A tryptophan, set on a helix with two histidines and an arginine, was the landmark of this site on an AraC-family transcriptional regulator from Pseudomonadota.

The target, possibly a single domain: MKNDSEIGLHCPDRRVVNAVGLMRQRTFEPGSIASIAQAIGTTERELTRLFRKHLRVAPLQYWRGMRLNTAKWMVVNSDRSITQIAYECGFTDSSHLIHWFKREYNVTPSKLRRLQSDFGVH

The starting 90-residue minibinder: MESPEEILDRLERAIREGRSSEVLYLSQRILRALQKKIDETGDEKAAELRREFIELYIEAEENYENGKISEEKEERRLEILRELRKILEG

Predicted starting complex, target first:
Amino acid sequence: MKNDSEIGLHCPDRRVVNAVGLMRQRTFEPGSIASIAQAIGTTERELTRLFRKHLRVAPLQYWRGMRLNTAKWMVVNSDRSITQIAYECGFTDSSHLIHWFKREYNVTPSKLRRLQSDFGVH
Amino acid sequence: MESPEEILDRLERAIREGRSSEVLYLSQRILRALQKKIDETGDEKAAELRREFIELYIEAEENYENGKISEEKEERRLEILRELRKILEG
Repeated sequence: MKNDSEIGLHCPDRRVVNAVGLMRQRTFEPGSIASIAQAIGTTERELTRLFRKHLRVAPLQYWRGMRLNTAKWMVVNSDRSITQIAYECGFTDSSHLIHWFKREYNVTPSKLRRLQSDFGVH
Repeated sequence: MESPEEILDRLERAIREGRSSEVLYLSQRILRALQKKIDETGDEKAAELRREFIELYIEAEENYENGKISEEKEERRLEILRELRKILEG
């Protein structure tokens, strides 16, 4: 979780801080980068420049990363189905979640869950 | 609440006007509406179209993130939207 007050975000640009805050409030909602940019008084192009400069990723990639972090936690710490996790984390279906999850973590959600079971996690 | 027809109208305009982030948002909403209809009817052709549209959606996400705004398969996407309109409107 990143913001100025909680994790020592060292980015001085308040527009980035505000955008991340809005993304966190709307983590699981369908949303557009245009709507985030508009809400903080800037353009998509400028928001993208700021995110790449300060966070080294595109805004959409950052926002999806928030959803994926929560999905990973649910995979490891619950018995919810991958389909249920996908919908709760704002993905269109399990295939959409699996696609990005695998790219982010280099394992599928099901394999990660199986690996945690193999280490004796109760 | 915006109807599936209203969302489709906005999505088609966004595609034609090149509003890429709005295309991604509205596509996600249409995919959810389409899944609800598939669950109600069991329409296998609709399910195949939904799977193809998700593939195009993921490609659009990648292109948007990588700054490749012009790489989308616009004609096939618009063709799929015409079929989806028939399914969602009855």

Nothing was measured in the lab: the structures were modelled, and each effect was judged from the predicted interface. All mutations were in the binder, whose second and third helices faced the target.

## Candidate 1: Y57H/E65D

Y57 lay against target H96. E65 touched target L60 and Q61, formed a salt bridge with R64 and made a backbone hydrogen bond to R52. The candidate ranked higher and became the current lead. H57 only grazed H96, while D65 kept everything but the L60 contact. Binder R32 gained a hydrogen bond to the target Y87 backbone, which may have helped, though binder I58 left target W100.

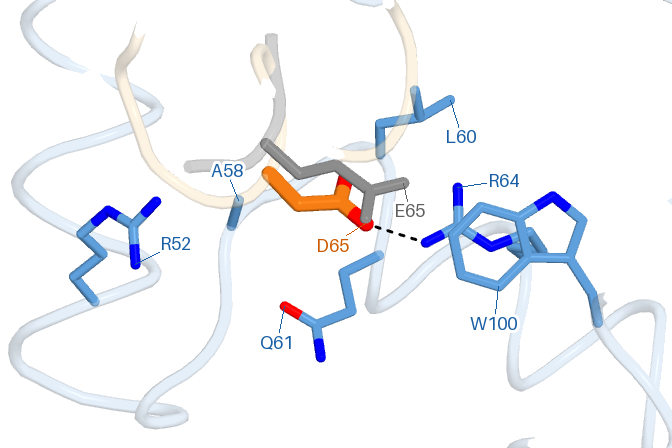
E65D near target R52, Q61 and R64, with the old side chain gray, the new one orange and target residues blue. The close-ups each come from a single predicted structure, whose polar contacts are dashed; the text counts only contacts that most of the models share.

## Candidate 2: R32I/D65E

R32 hydrogen-bonded to the backbone of target Y87 and F91, and D65 paired with target R64. The mutations were predicted to be harmless, without improving on the current lead. I32 had no lasting contact and E65 kept the salt bridge, suggesting that the arginine was dispensable and either acid would serve.

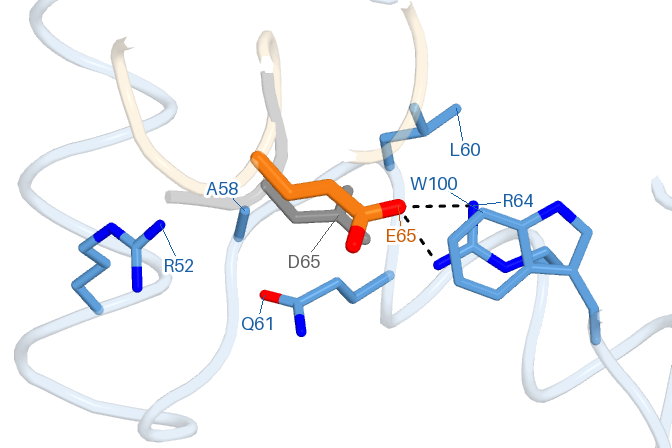
D65E beside target R52, Q61 and R64.

## Candidate 3: R82E/R85K

Both arginines sat on the binder's fourth helix, with no persistent target contact. This candidate ranked higher and took over as the current lead. The replacements made no lasting contact either, so the contacts left the gain unexplained.

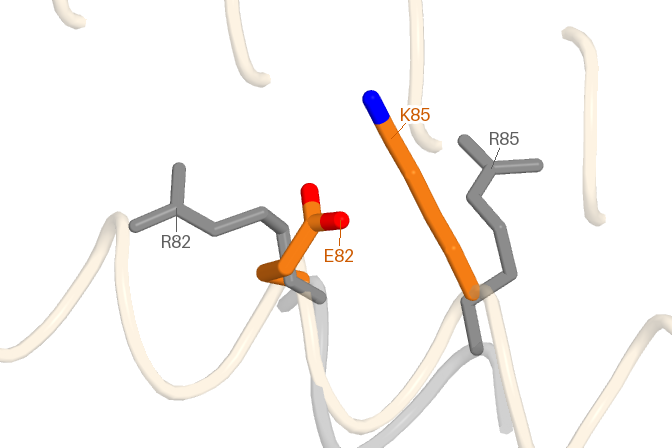
R82E/R85K, with no target residue near enough to draw.

## Candidate 4: E61R/D65Y

E61 hydrogen-bonded to target H96 and W100 and rested on the tryptophan, while D65 held target R64. The pair was predicted to be very harmful. No reliable binding mode emerged, plausibly because two acids were lost and a positive charge was added near R64.

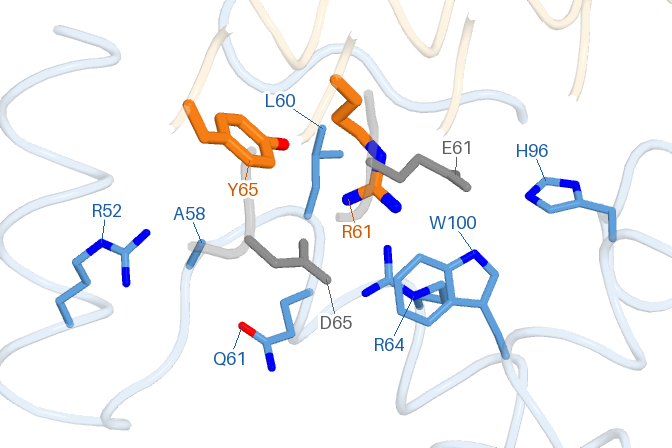
An overlay of E61R/D65Y with target R64, H96 and W100.

## Candidate 5: I58L/Y64W

I58 nestled against target H96 and H99. Y64 covered target A58 and L60, with a backbone hydrogen bond to R52. The candidate ranked far lower. L58 traded H96 for W100, W64 kept only L60, and binder L24, R50 and E62 each lost a contact. The altered shapes may have unsettled the fit of both helices.

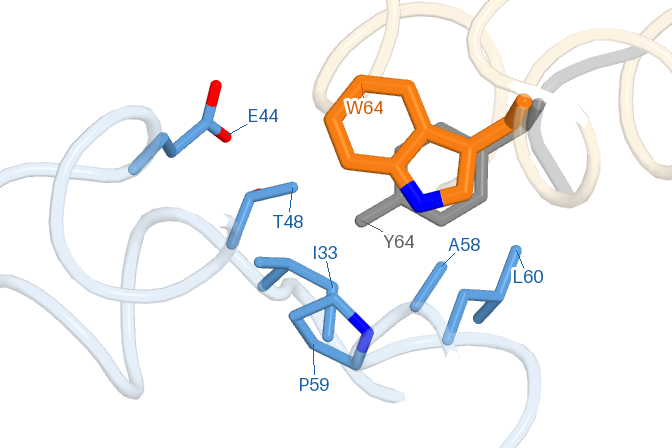
Y64W among target E44, A58 and L60.

## Candidate 6: Y25L/N66W

Y25 lay along the target's P30, G31 and S32 loop, and N66 just brushed target R52. These mutations were predicted to be harmful. L25 lost P30, and W66 only skimmed target R52 and Q61. Aromatic rings pack well on proline, so losing that pairing may have contributed.

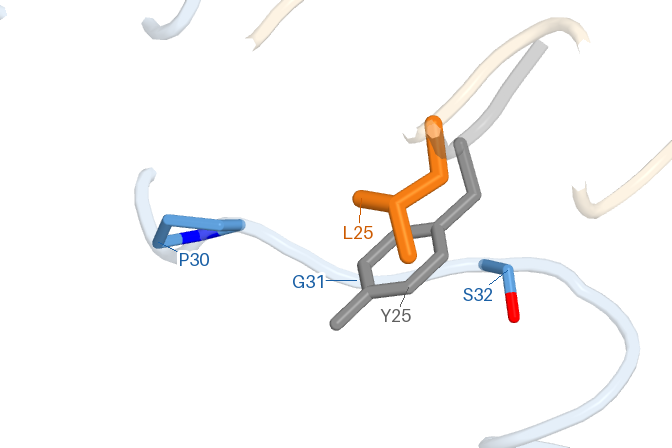
Y25L against target P30, G31 and S32.

## Candidate 7: S21G/I58S

S21 hydrogen-bonded to target E44, and I58 touched target H96 and H99. The result ranked much lower. G21 scarcely reached E44 and S58 kept only H99. Binder Y64 picked up a bond to E44, but that apparently could not offset the lost hydroxyl and nonpolar bulk.

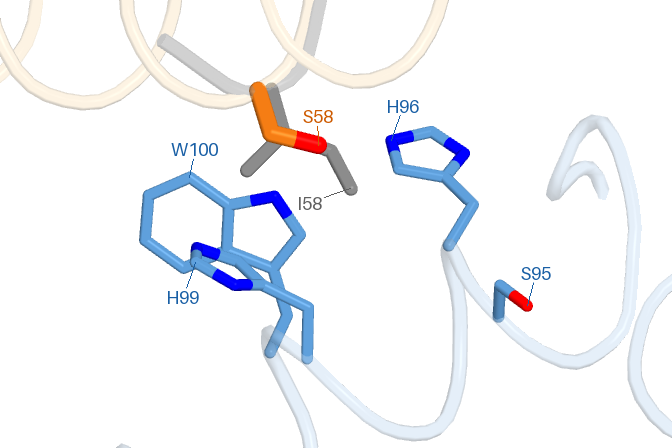
I58S facing target H96, H99 and W100.

## Candidate 8: Y25Q/E61Q

Y25 covered the target's P30 loop, and E61 bridged target H96 and W100. Changing both was predicted to be severely harmful, and the binder could not be placed with confidence. Glutamine keeps glutamate's shape without its charge, hinting that charge mattered, although the missing ring could also have been responsible.

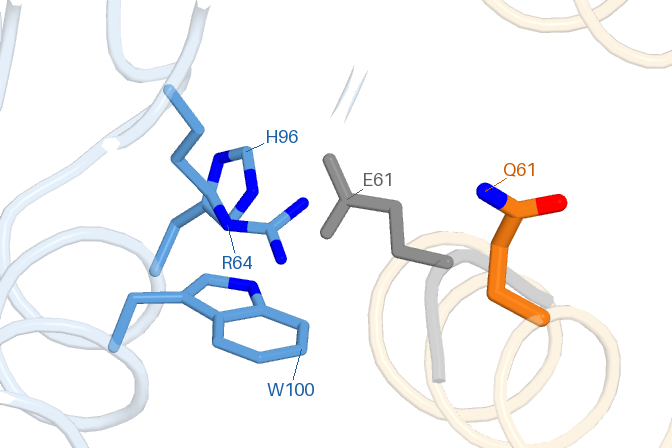
An overlay of E61Q with target R64, H96 and W100.

## Candidate 9: I54V/E62K

I54 lightly touched target T92, D93, S95 and H96. E62 hydrogen-bonded to target H99, leaned on W100 and formed a salt bridge with R103. This pair ranked far lower. The binder docked differently, with V54 on target W73 and K62 by target F28 and E88. Repulsion between lysine and R103 probably disfavored the original site.

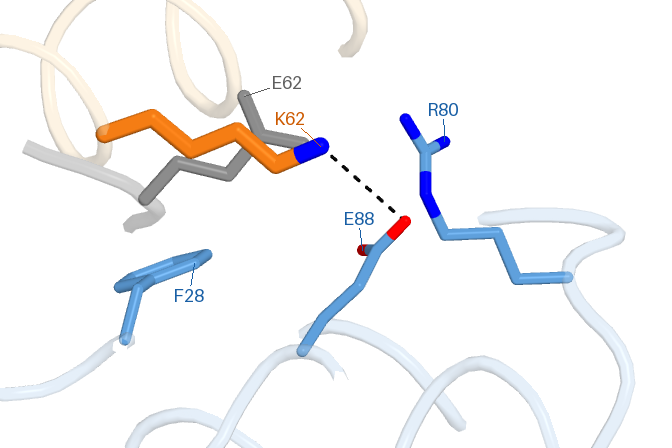
An overlay of E62K with target F28, R80 and E88.

## Candidate 10: R32L/E62R

In the current lead, R32 only grazed target G90 and F91, while E62 paired with target R103. The prediction was strongly harmful. The binder again moved, placing R62 on target F28 and E88. Since isoleucine had been tolerated at 32, the charge reversal was the likelier cause.

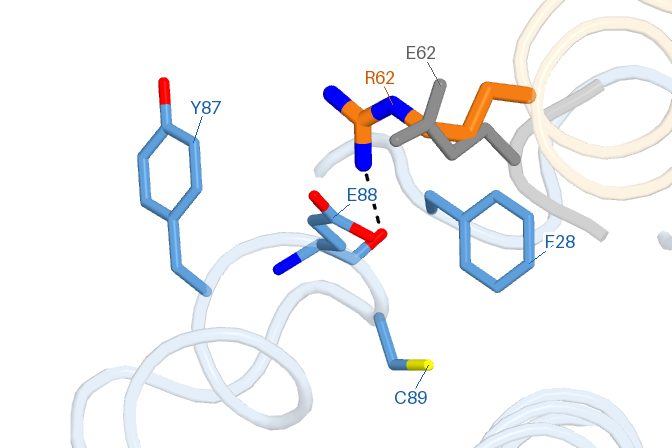
An overlay of E62R with target F28, Y87 and E88.

## Candidate 11: E61A/N66A

E61 bonded to target H96 and W100, whereas N66 hardly met target R52. The double alanine ranked much lower and gave no dependable placement. Because N66 touched so little, suspicion fell on losing E61, whose carboxylate can accept hydrogen bonds from both rings.

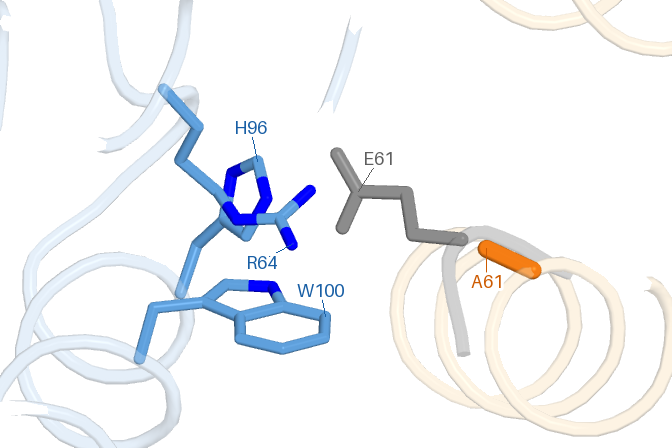
An overlay of E61A with target R64, H96 and W100.

## Candidate 12: R50Q/I54D

R50 hydrogen-bonded to the target T92 backbone, and I54 sat loosely beside target D93. The mutations were predicted to be very harmful. Q50 made no lasting contact, and D54 brought its negative charge close to D93. Removing a base and adding an acid there probably created repulsion.

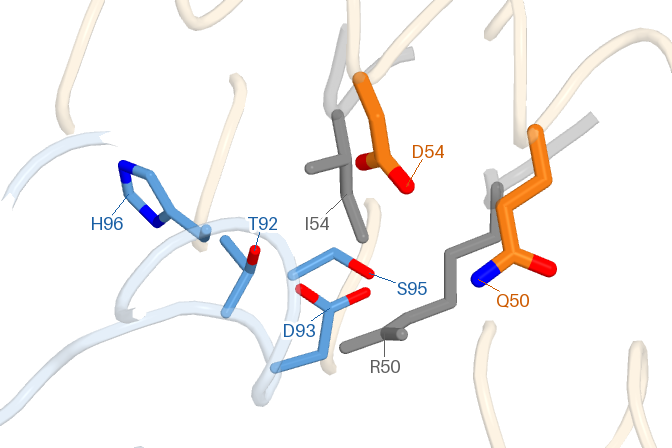
R50Q/I54D near target T92, D93 and H96.

## Candidate 13: I54H/E62Y

I54 skimmed the target from T92 to H96, and E62 engaged target H99, W100 and R103. The candidate ranked about level with the current lead, which stayed. H54 hydrogen-bonded to D93 and rested on H96. Y62 lay against H99, W100 and R103, hydrogen-bonding to H99 and R103, so packing and polar contacts could apparently stand in for the salt bridge.

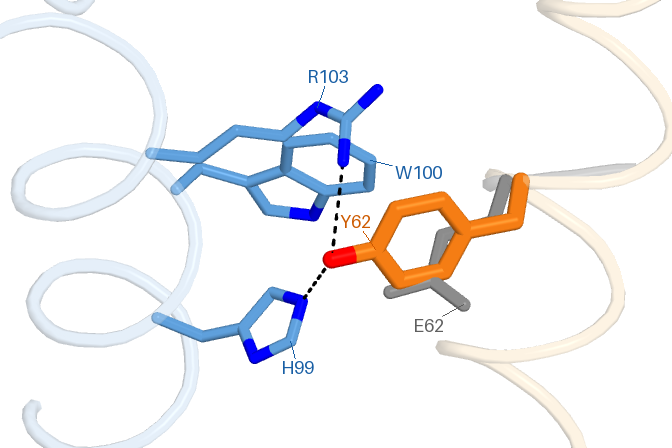
E62Y among target H99, W100 and R103.

## Candidate 14: L24A/R50E

L24 touched target L60, and R50 bonded to the target T92 backbone. This combination ranked far lower. The binder shifted, with A24 on target R56 and E50 paired with target R24. An acid near target D93 and a trimmed hydrophobic contact could each have undermined the earlier arrangement.

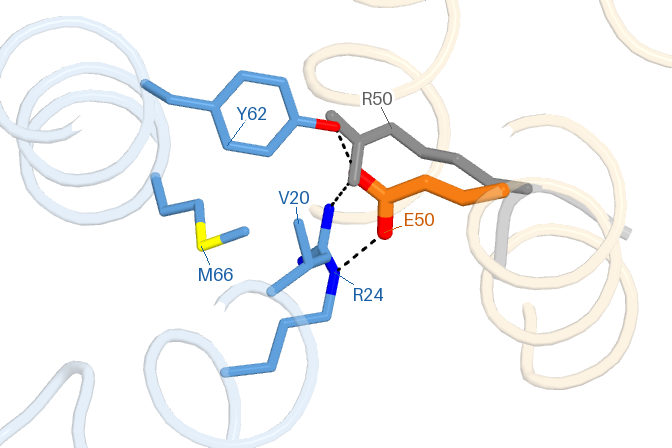
An overlay of R50E with target R24 and Y62.

## Candidate 15: L31K/D65Q

L31 rested on target T92, and D65 was paired with target R64. The effect was predicted to be severely harmful, leaving no trustworthy docking. Putting a charge into a nonpolar contact and neutralizing a salt bridge were both plausible causes.

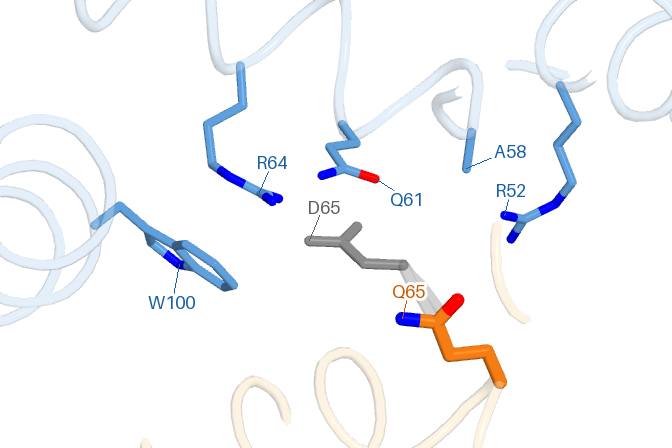
An overlay of D65Q with target R52, Q61 and R64.

## Candidate 16: Q28A/I54L

Q28 only brushed target P30 and G90, and I54 made glancing contacts around target D93 and H96. The candidate ranked higher, becoming the current lead. A28 grazed target T92, L54 settled onto H96, and binder R32 and R50 gained contacts along the target's F91 to D93 loop. Less bulk at 28 and leucine's different branching may have let the surfaces meet more closely.

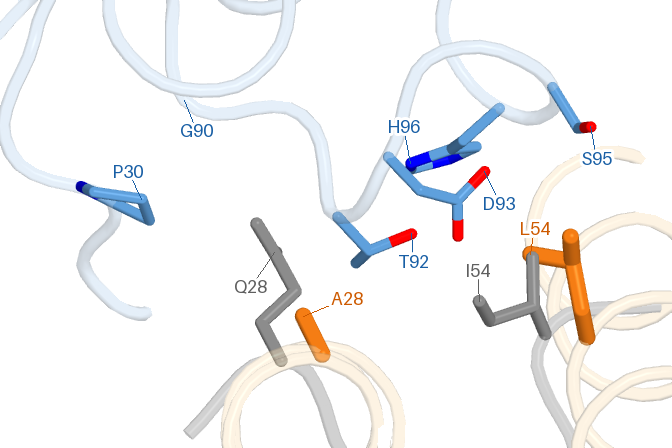
Q28A/I54L near target P30, T92, D93 and H96.

## Candidate 17: L54I/G90S

L54 lay on target H96, while the binder's terminal G90 had no stable contact. This one ranked lower. I54 lost H96, and S90 still made no lasting contact. That pointed to leucine as the better fit, though the mutation was not tested alone.

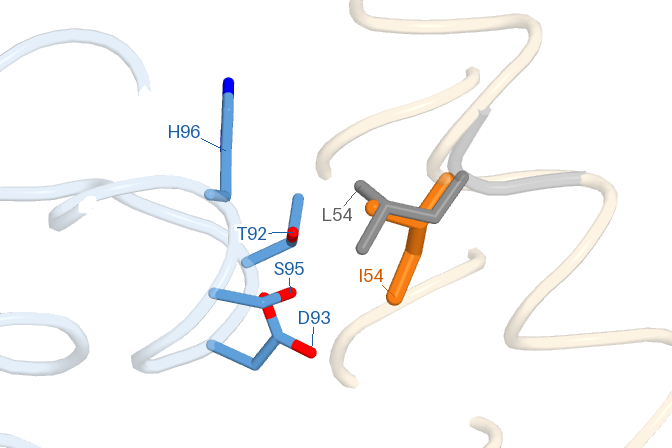
L54I beside target T92, D93, S95 and H96.

## What the target wants

Candidate 16 was the best overall, carrying Q28A/I54L/Y57H/E65D/R82E/R85K. It ranked far higher than the start, with a confidently predicted interface.

Its sequence: MESPEEILDRLERAIREGRSSEVLYLSARILRALQKKIDETGDEKAAELRREFLELHIEAEENYDNGKISEEKEERRLEILEELKKILEG

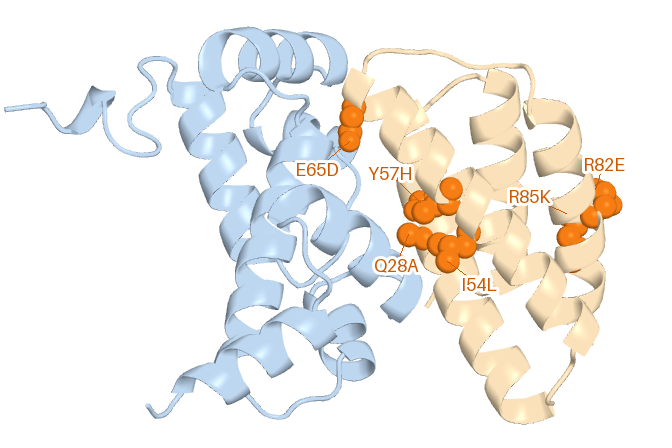
The final complex, with the target pale blue, the binder pale orange and mutated side chains as orange spheres.

With mutations always paired, single-position preferences remained inferences. The predictions favored glutamate at binder 61 for target H96 and W100, an acid at 65 for target R64, and glutamate or tyrosine at 62 for target H99 and R103. Near target D93, they favored arginine at 50.

They also favored close packing: L54 and I58 on the target histidines, L24 and Y64 on target L60, L31 on target T92, and Y25 on the target's P30 loop. Serine at 21 offered a hydrogen bond to target E44, and alanine sufficed at 28.

The models argued against replacing E61, placing positive charge at 62 or 31, putting acids at 50 or 54, and removing the acid at 65.